# Comparing minibinder designs against a HEPN domain-containing protein

The target is a HEPN domain-containing protein.

Target sequence: MASQRTCDAVIIAGRMSKANEFFDAAGHLGDEMPNAAGDLYVDAGVAASDVICCLRLGVHSNTGNHAEAAALLKRADSGSERHLNTLLNLKNKAAYTHQHLTSAELKRMTRAAQHLVEAARLALASRG

Starting binder sequence: QTLEEIKRISKSMIGTIIQLLEAGAELAEKAAKGDGQAKIDAEDDVRSAKEILNLFLAFLKTLQ

This is the structural model for those sequences.
């Protein structure tokens, strides 16, 4: 099985739709359910990263391995990689403790996911 | 690209940039009080705003 998958318009549209849905859902959960919101922001960021990778490289990560996805995103758009890493690092931090994500941590996740979703939207819109 | 799609994208991008710059200014106040993570986050928000602006300008060039 290849570690990367080629992209077509159906894949790109589907990943963009999921990115928007997960981002919006996370925003509705907000501070009331911070761990669930954080997980959805991660899902939104990963889906947006796939869109960016598809549009810039013609491939996206096939394994669901977040480290491979981040490395691929670095190749596609090095500025976007740090936002995906913010999401993944805060998810890992939450997994290592029994405490909820703080409001400040959730805000950092929101901004990172927002950047990735907006970058994906612009890349898609620029393809014309 | 319809005119309505361009308006929607532009409003979203401008709103995002403003939100990032406002968040960065708030974090800079915390950084001045010694919050090292706030300094990192403020710098990141400003950098993100610049990156989104550049992507938005590139998008606008595709319309010309």

All structures and outcomes here are computed rather than measured, with each effect judged by comparing predicted interfaces.

## Design 1

What happens when the starting binder takes two changes in its first helix, Met13 to Tyr and Ala23 to Glu?

Prediction: A large loss. In the starting design, Met13 rests against the target's Glu118 and Leu122, while Ala23 only grazes the target's Arg111. The variant cannot be placed reliably on the target. A rigid tyrosine ring may not fit where flexible methionine does, but either change could be responsible. Neither is kept.

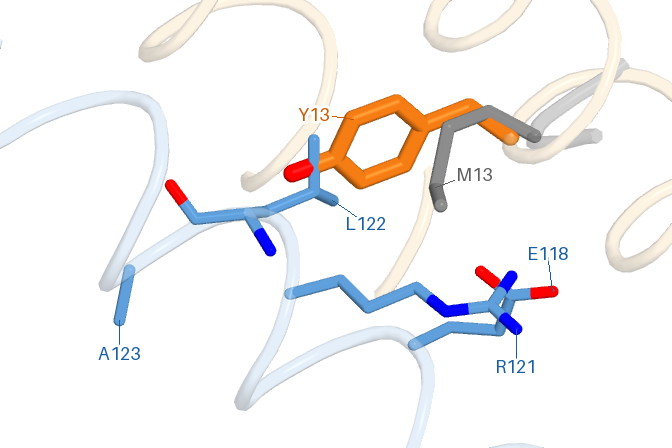
Met13 to Tyr, overlaid on the earlier pose, with the old side chain gray, the new one orange and target residues Glu118, Arg121, Leu122 and Ala123 blue. Each close-up shows one of several predicted models, with close polar atoms joined by dashes; a bond that most other predictions lack is treated as absent in the text.

## Design 2

How does Gln1 to Tyr, in the loop at the binder's N terminus, compare with the start?

Prediction: It scores far below the starting design, which stays in place. Gln1 forms a hydrogen bond to the backbone of the target's Ala125, and with tyrosine there the binding mode becomes uncertain. One bond at the end of a chain does not readily explain so large an effect.

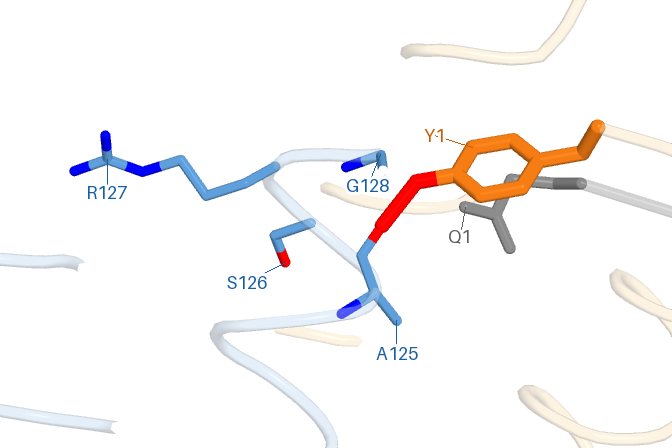
Gln1 to Tyr beside target residues Ala125, Ser126, Arg127 and Gly128.

## Design 3

In the binder's second helix, what is the effect of Asp41 to Tyr together with Phe59 to Ser?

Prediction: The pair is expected to hurt badly and is dropped. Asp41 makes a salt bridge with the target's Arg108, and Phe59 covers the target's Leu122 and Ala125. No dependable complex emerges for the variant. Tyrosine lacks the charge and serine lacks the broad nonpolar surface, so either change, or both, could account for the result.

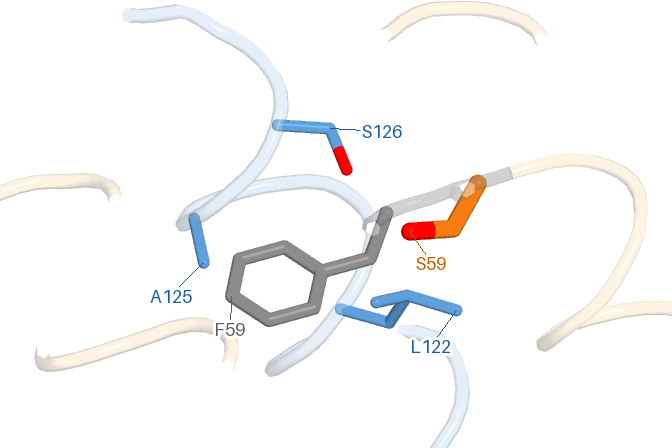
Phe59 to Ser with the target's Leu122, Ala125 and Ser126.

## Design 4

What follows from Ile9 to Val in the binder's first helix and Phe56 to Tyr in its second?

Prediction: A large gain, making this the best design so far. Ile9 only brushes the target's Leu122 and Ala125, whereas the shorter Val9 settles against Ala125. Tyr56 adds a hydroxyl to the ring and keeps its contact with the target's Leu122.

Other contacts shift too. The binder's Ile52 now reaches the target's Glu118 and Ala119. The backbone of binder Met13 gains a hydrogen bond to Glu118, although Met13 stops packing against Glu118 and Leu122, and binder Phe59 also leaves Leu122. This suggests that the helices seat a little differently, but neither change can be credited alone. Both carry forward.

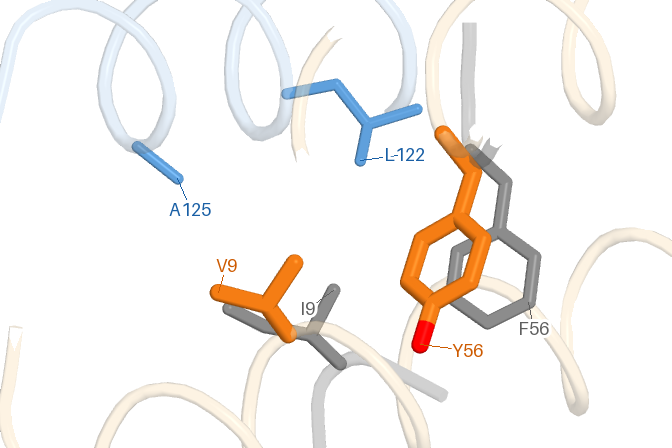
Ile9 to Val and Phe56 to Tyr near the target's Leu122 and Ala125.

## Design 5

One helical turn beyond the binder's Tyr56, what does Phe59 to Tyr do?

Prediction: The change is predicted to be helpful and joins the best design so far. Both rings lie against the target's Ala125, so the contacts do not explain the gain. One possibility is that tyrosine preserves the packing while its hydroxyl better suits a partly exposed site.

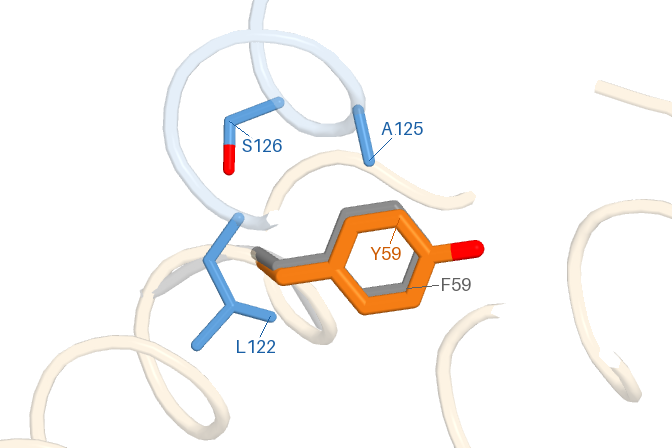
Phe59 to Tyr alongside target residues Leu122, Ala125 and Ser126.

## Design 6

How does the binder fare with Leu20 to Met in the first helix and Glu51 to Phe in the second?

Prediction: It scores far below the best design so far, and both changes are discarded. Leu20 leans on the target's Arg111. Glu51 touches the target's Gly79 and His115 and forms a salt bridge with its Arg82. The variant's position on the target is unresolved. Phenylalanine cannot replace that charge pair, which is a plausible cause, though methionine may contribute.

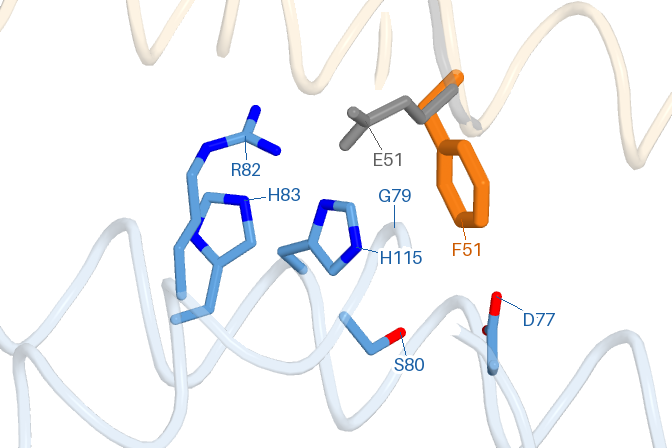
Glu51 to Phe among target residues including Gly79, Arg82, His83 and His115.

## Design 7

What comes of changing Asp44 to Tyr and Arg47 to Lys, a turn apart on the binder's second helix?

Prediction: The combination is predicted to be very damaging and is not kept. Asp44 forms a salt bridge with the target's Arg82. Tyr44 instead lies against the target's His83 and makes hydrogen bonds to His83 and Thr86. Lys47, like the arginine it replaces, leaves a positive charge against Arg82.

New contacts appear elsewhere, including binder Gln37 with target Arg108 and binder Tyr59 with target Leu122. A likely reading is that these cannot make up for removing an attraction to Arg82 while a repulsion remains.

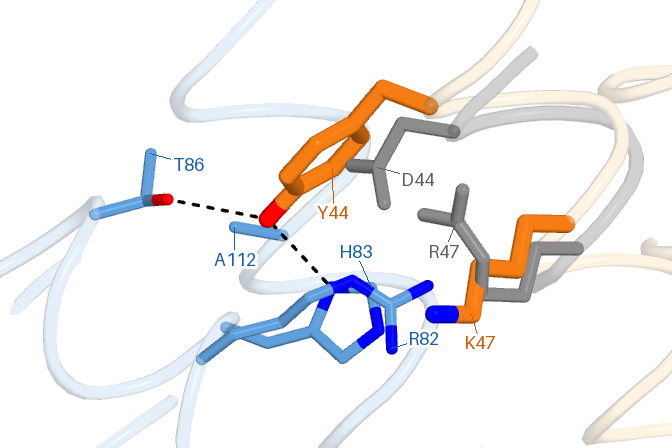
Asp44 to Tyr and Arg47 to Lys with the target's Arg82, His83, Thr86 and Ala112.

## Design 8

Suppose the binder takes Gln19 to His in the first helix and Glu51 to Ile in the second. What is expected?

Prediction: A large loss, so the best design so far stands. Gln19 lies against the target's Gln114, and Glu51 pairs with the target's Arg82. The new contacts are too uncertain to describe. As in design 6, a nonpolar residue replaces the acid at position 51, which points to the missing charge, although neither design tests that change alone.

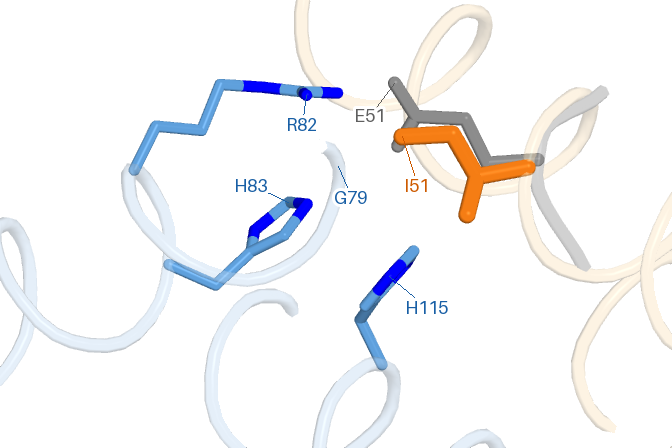
Glu51 to Ile, superimposed on the earlier pose, with the target's Gly79, Arg82, His83 and His115.

## Design 9

How do Ala23 to Ser and Asp44 to Pro, one in each binder helix, affect the design?

Prediction: They are expected to hurt severely, and neither is retained. Ala23 at this stage sits against the target's Arg111, while Asp44 pairs with the target's Arg82. The variant finds no convincing placement. Proline is the stronger suspect because it removes the charge and also lacks the backbone NH needed for helical hydrogen bonding, but serine's share is unknown.

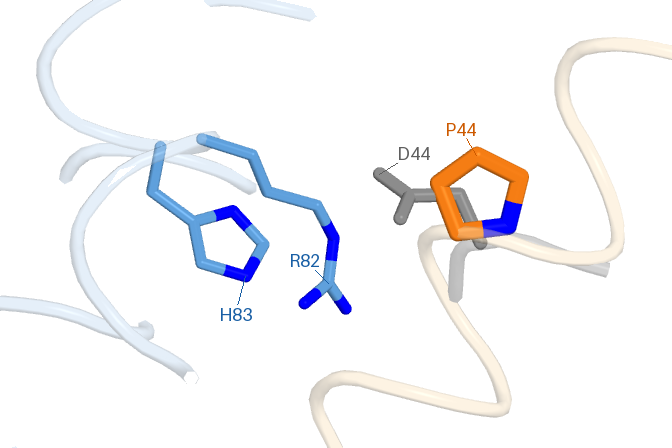
Asp44 to Pro, laid over the earlier pose, beside the target's Arg82 and His83.

## Design 10

What if Gln1 to Tyr is combined with Ser48 to Trp, in the middle of the binder's second helix?

Prediction: This pair is predicted to be very harmful and is set aside. In the best design so far, Gln1 touches the target's Gly128 and Ser48 forms a hydrogen bond with the target's His115. The variant has no trustworthy bound arrangement. Tryptophan may be too bulky for serine's place, but Gln1 to Tyr gives a large predicted loss by itself in design 2, so this says little about position 48.

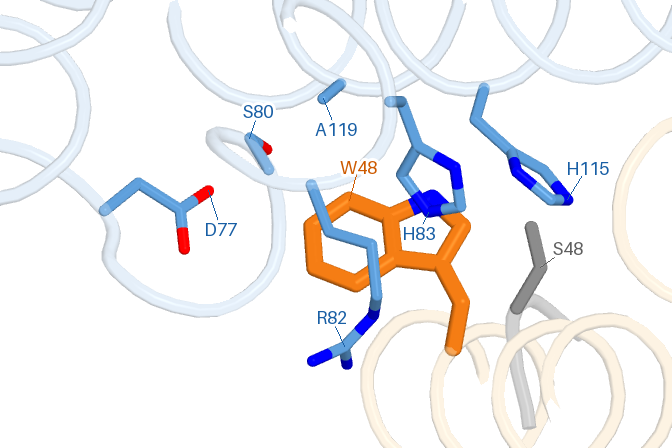
Ser48 to Trp with target residues including Arg82, His83, His115 and Ala119.

## Design 11

What results from trimming a side chain on each binder helix, with Met13 to Ala and Asp45 to Ala?

Prediction: The variant scores above the best design so far and replaces it. Ala13 keeps the backbone hydrogen bond to the target's Glu118 and adds packing against its Leu122. Ala45 gives up aspartate's salt bridge with the target's Arg111 and scarcely reaches that residue. Elsewhere, binder Gln37 meets target Arg108 and binder Tyr59 meets target Leu122, while binder Gln19 stops packing against target Gln114.

Alanine favors helices, and a small residue at position 13 may allow a closer fit. The two contributions cannot be separated, but the Asp45 salt bridge appears dispensable in this setting.

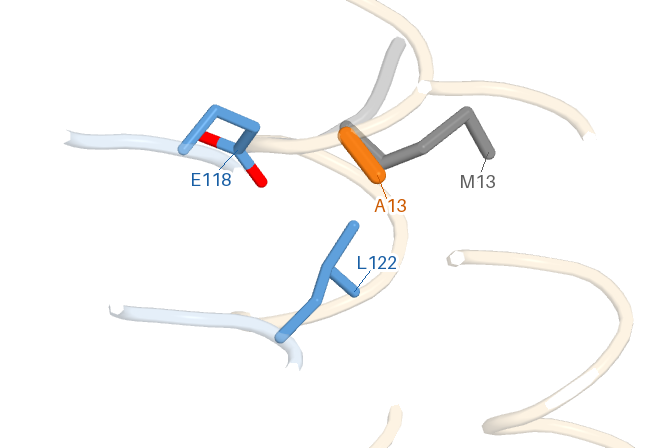
Met13 to Ala next to the target's Glu118 and Leu122.

## Design 12

Where do the adjacent second-helix changes Asp44 to Ser and Ala45 to Gly leave the binder?

Prediction: They bring a large predicted loss and are not adopted. Asp44 supplies a salt bridge to the target's Arg82, whereas Ala45 has only a glancing contact with the target's Arg111. How the variant would sit is unclear. Serine removes the charge, as the replacements in designs 7 and 9 do, and flexible glycine may also loosen the helix.

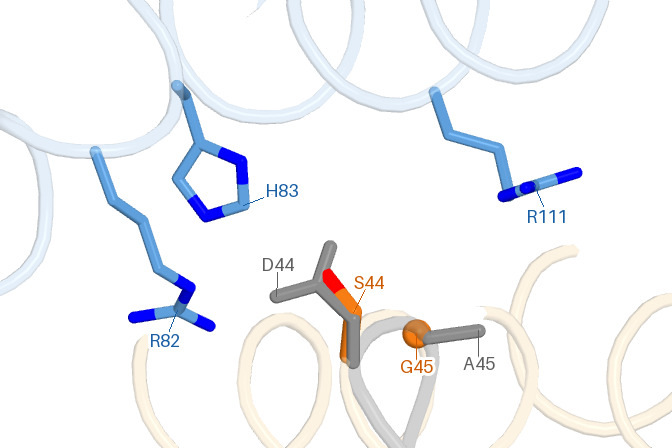
Asp44 to Ser and Ala45 to Gly, overlaid on the earlier pose, with the target's Arg82, His83 and Arg111.

## Design 13

What is the effect of adding charges to the binder's second helix through Gln37 to Glu and Leu55 to Lys?

Prediction: The pair is predicted to be tolerated, with essentially no difference, and is not carried forward. Glu37 turns a packing contact with the target's Arg108 into a salt bridge. Lys55 keeps leucine's contacts with the target's Ala119 and Leu122, presumably through its hydrocarbon stem, and adds a salt bridge to the target's Asp77. The cost of drawing charged groups out of water may offset these new attractions.

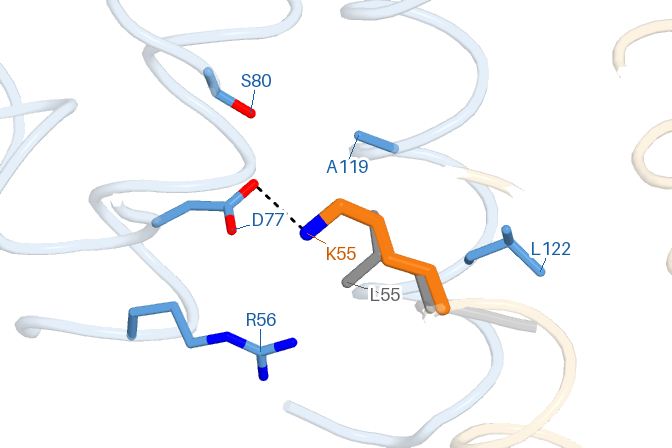
Leu55 to Lys with target residues Arg56, Asp77, Ser80, Ala119 and Leu122.

## Design 14

How does the binder respond when Ala23 to Met lengthens one side chain and Glu51 to Asp shortens another?

Prediction: The changes are predicted to be harmless but offer no clear gain, so the best design so far is unchanged. Met23 rests on the target's Arg111, which alanine hardly reaches, and binder Asp41 gains a salt bridge to that arginine. Asp51 loses glutamate's packing against the target's Gly79 and His115 but still pairs with its Arg82. Alongside designs 6 and 8, this suggests that charge matters more than length at position 51, though Met23 could be masking a cost.

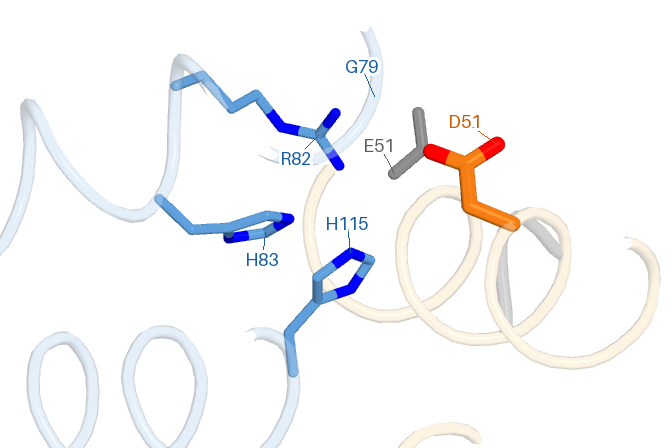
Glu51 to Asp near the target's Gly79, Arg82, His83 and His115.

## Design 15

What does the binder change Ser48 to Gln do on its own?

Prediction: It is expected to hurt, and serine stays. Gln48 trades the hydrogen bond with the target's His115 for one to the backbone of its Arg111, and presses against the target's His83, Arg111 and His115. Meanwhile, binder Ile52 loses contact with target Ala119. The longer side chain may prop the surfaces apart, making contacts of its own at a neighbor's expense.

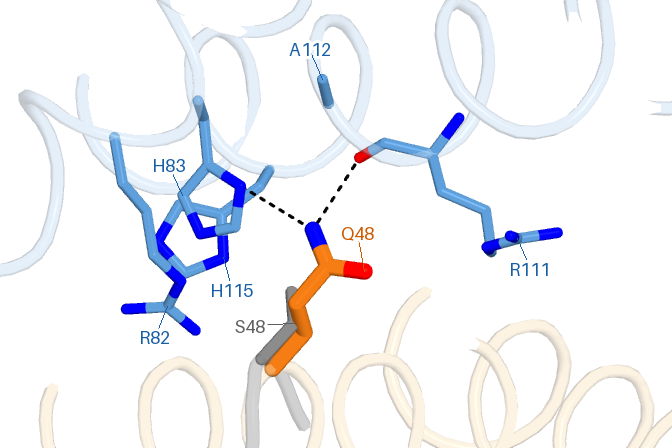
Ser48 to Gln among target residues Arg82, His83, Arg111, Ala112 and His115.

## Design 16

What happens with Ala13 to Tyr in the binder's first helix and Leu55 to Asp in its second?

Prediction: Together they are predicted to be highly damaging, and both are dropped. Ala13 and Leu55 each touch the target's Leu122, and Leu55 also meets its Ala119. No reliable complex is predicted for the variant. Tyrosine may crowd position 13, as suspected in design 1. Aspartate, unlike the lysine of design 13, has no long stem to carry its charge clear of the nonpolar patch. Either could explain the loss.

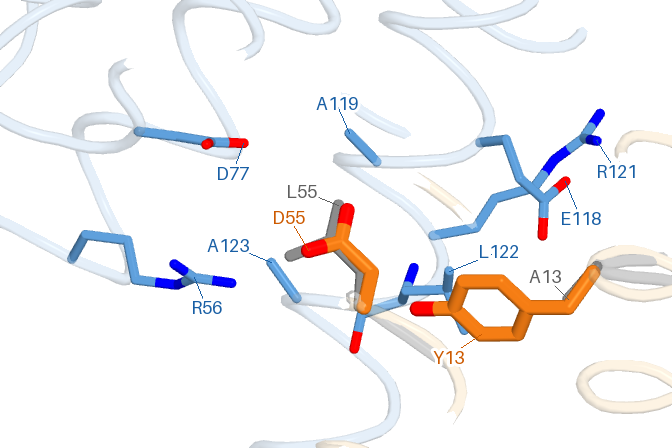
Leu55 to Asp and Ala13 to Tyr, superimposed on the earlier pose, with target residues including Asp77, Glu118, Ala119 and Leu122.

## Design 17

How does the single binder change Ser48 to Asp compare with the best design so far?

Prediction: It scores far below, so serine is retained. Asp48 gives up the hydrogen bond to the target's His115, forming a salt bridge with the target's Arg82 and both packing and hydrogen bonding with its His83. Binder Asp44 loses its own bridge to Arg82, and binder Ile52 again leaves target Ala119. The new acid seems to displace an existing partner of Arg82 while disturbing nearby packing.

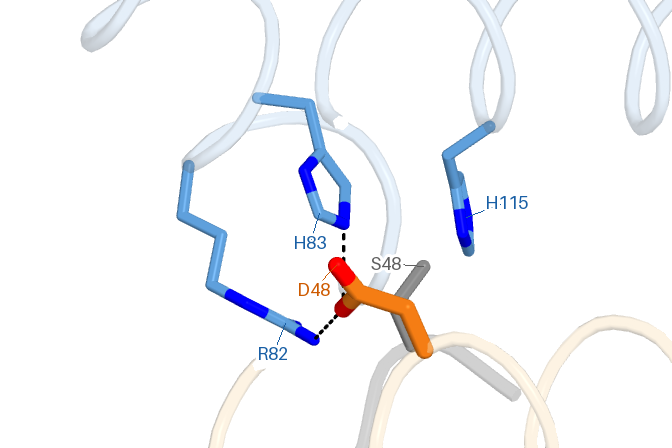
Ser48 to Asp beside the target's Arg82, His83 and His115.

## What the predictions favor

The best design overall is design 11, which scores far above the start. It carries Ile9 to Val, Met13 to Ala, Asp45 to Ala, Phe56 to Tyr and Phe59 to Tyr, and its interface is predicted with confidence.

Final binder sequence: QTLEEIKRVSKSAIGTIIQLLEAGAELAEKAAKGDGQAKIDAEDAVRSAKEILNLYLAYLKTLQ

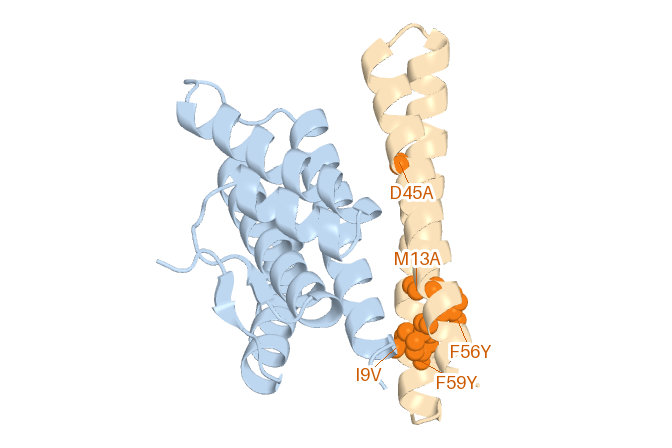
The final complex, with the target pale blue, the binder pale orange and the side chains that differ from the start shown as orange spheres.

Around the target's Ala119, Leu122 and Ala125, the predictions favor close nonpolar packing. The binder supplies compact Val9 and Ala13 from one helix, and Ile52, Leu55, Tyr56 and Tyr59 from the other. Of these preferences, only tyrosine over phenylalanine at position 59 is tested alone.

Opposite the target's arginines, the predictions favor well-placed acids: binder Asp44 and either Glu or Asp at position 51 for Arg82, and binder Asp41 for Arg108. That evidence comes from paired changes, and extra salt bridges bring no automatic gain. Small hydroxyl side chains also support the modelled interface, with binder Ser12 and Thr16 bonding to target Glu118, and binder Ser48 to target His115.

The predictions argue most directly against enlarging or charging binder Ser48, and against tyrosine at position 1. Less directly, they argue against a bulky ring at binder position 13, losing the acid at 44 or 51, aspartate at 55, serine at 59, and proline or glycine within the second helix.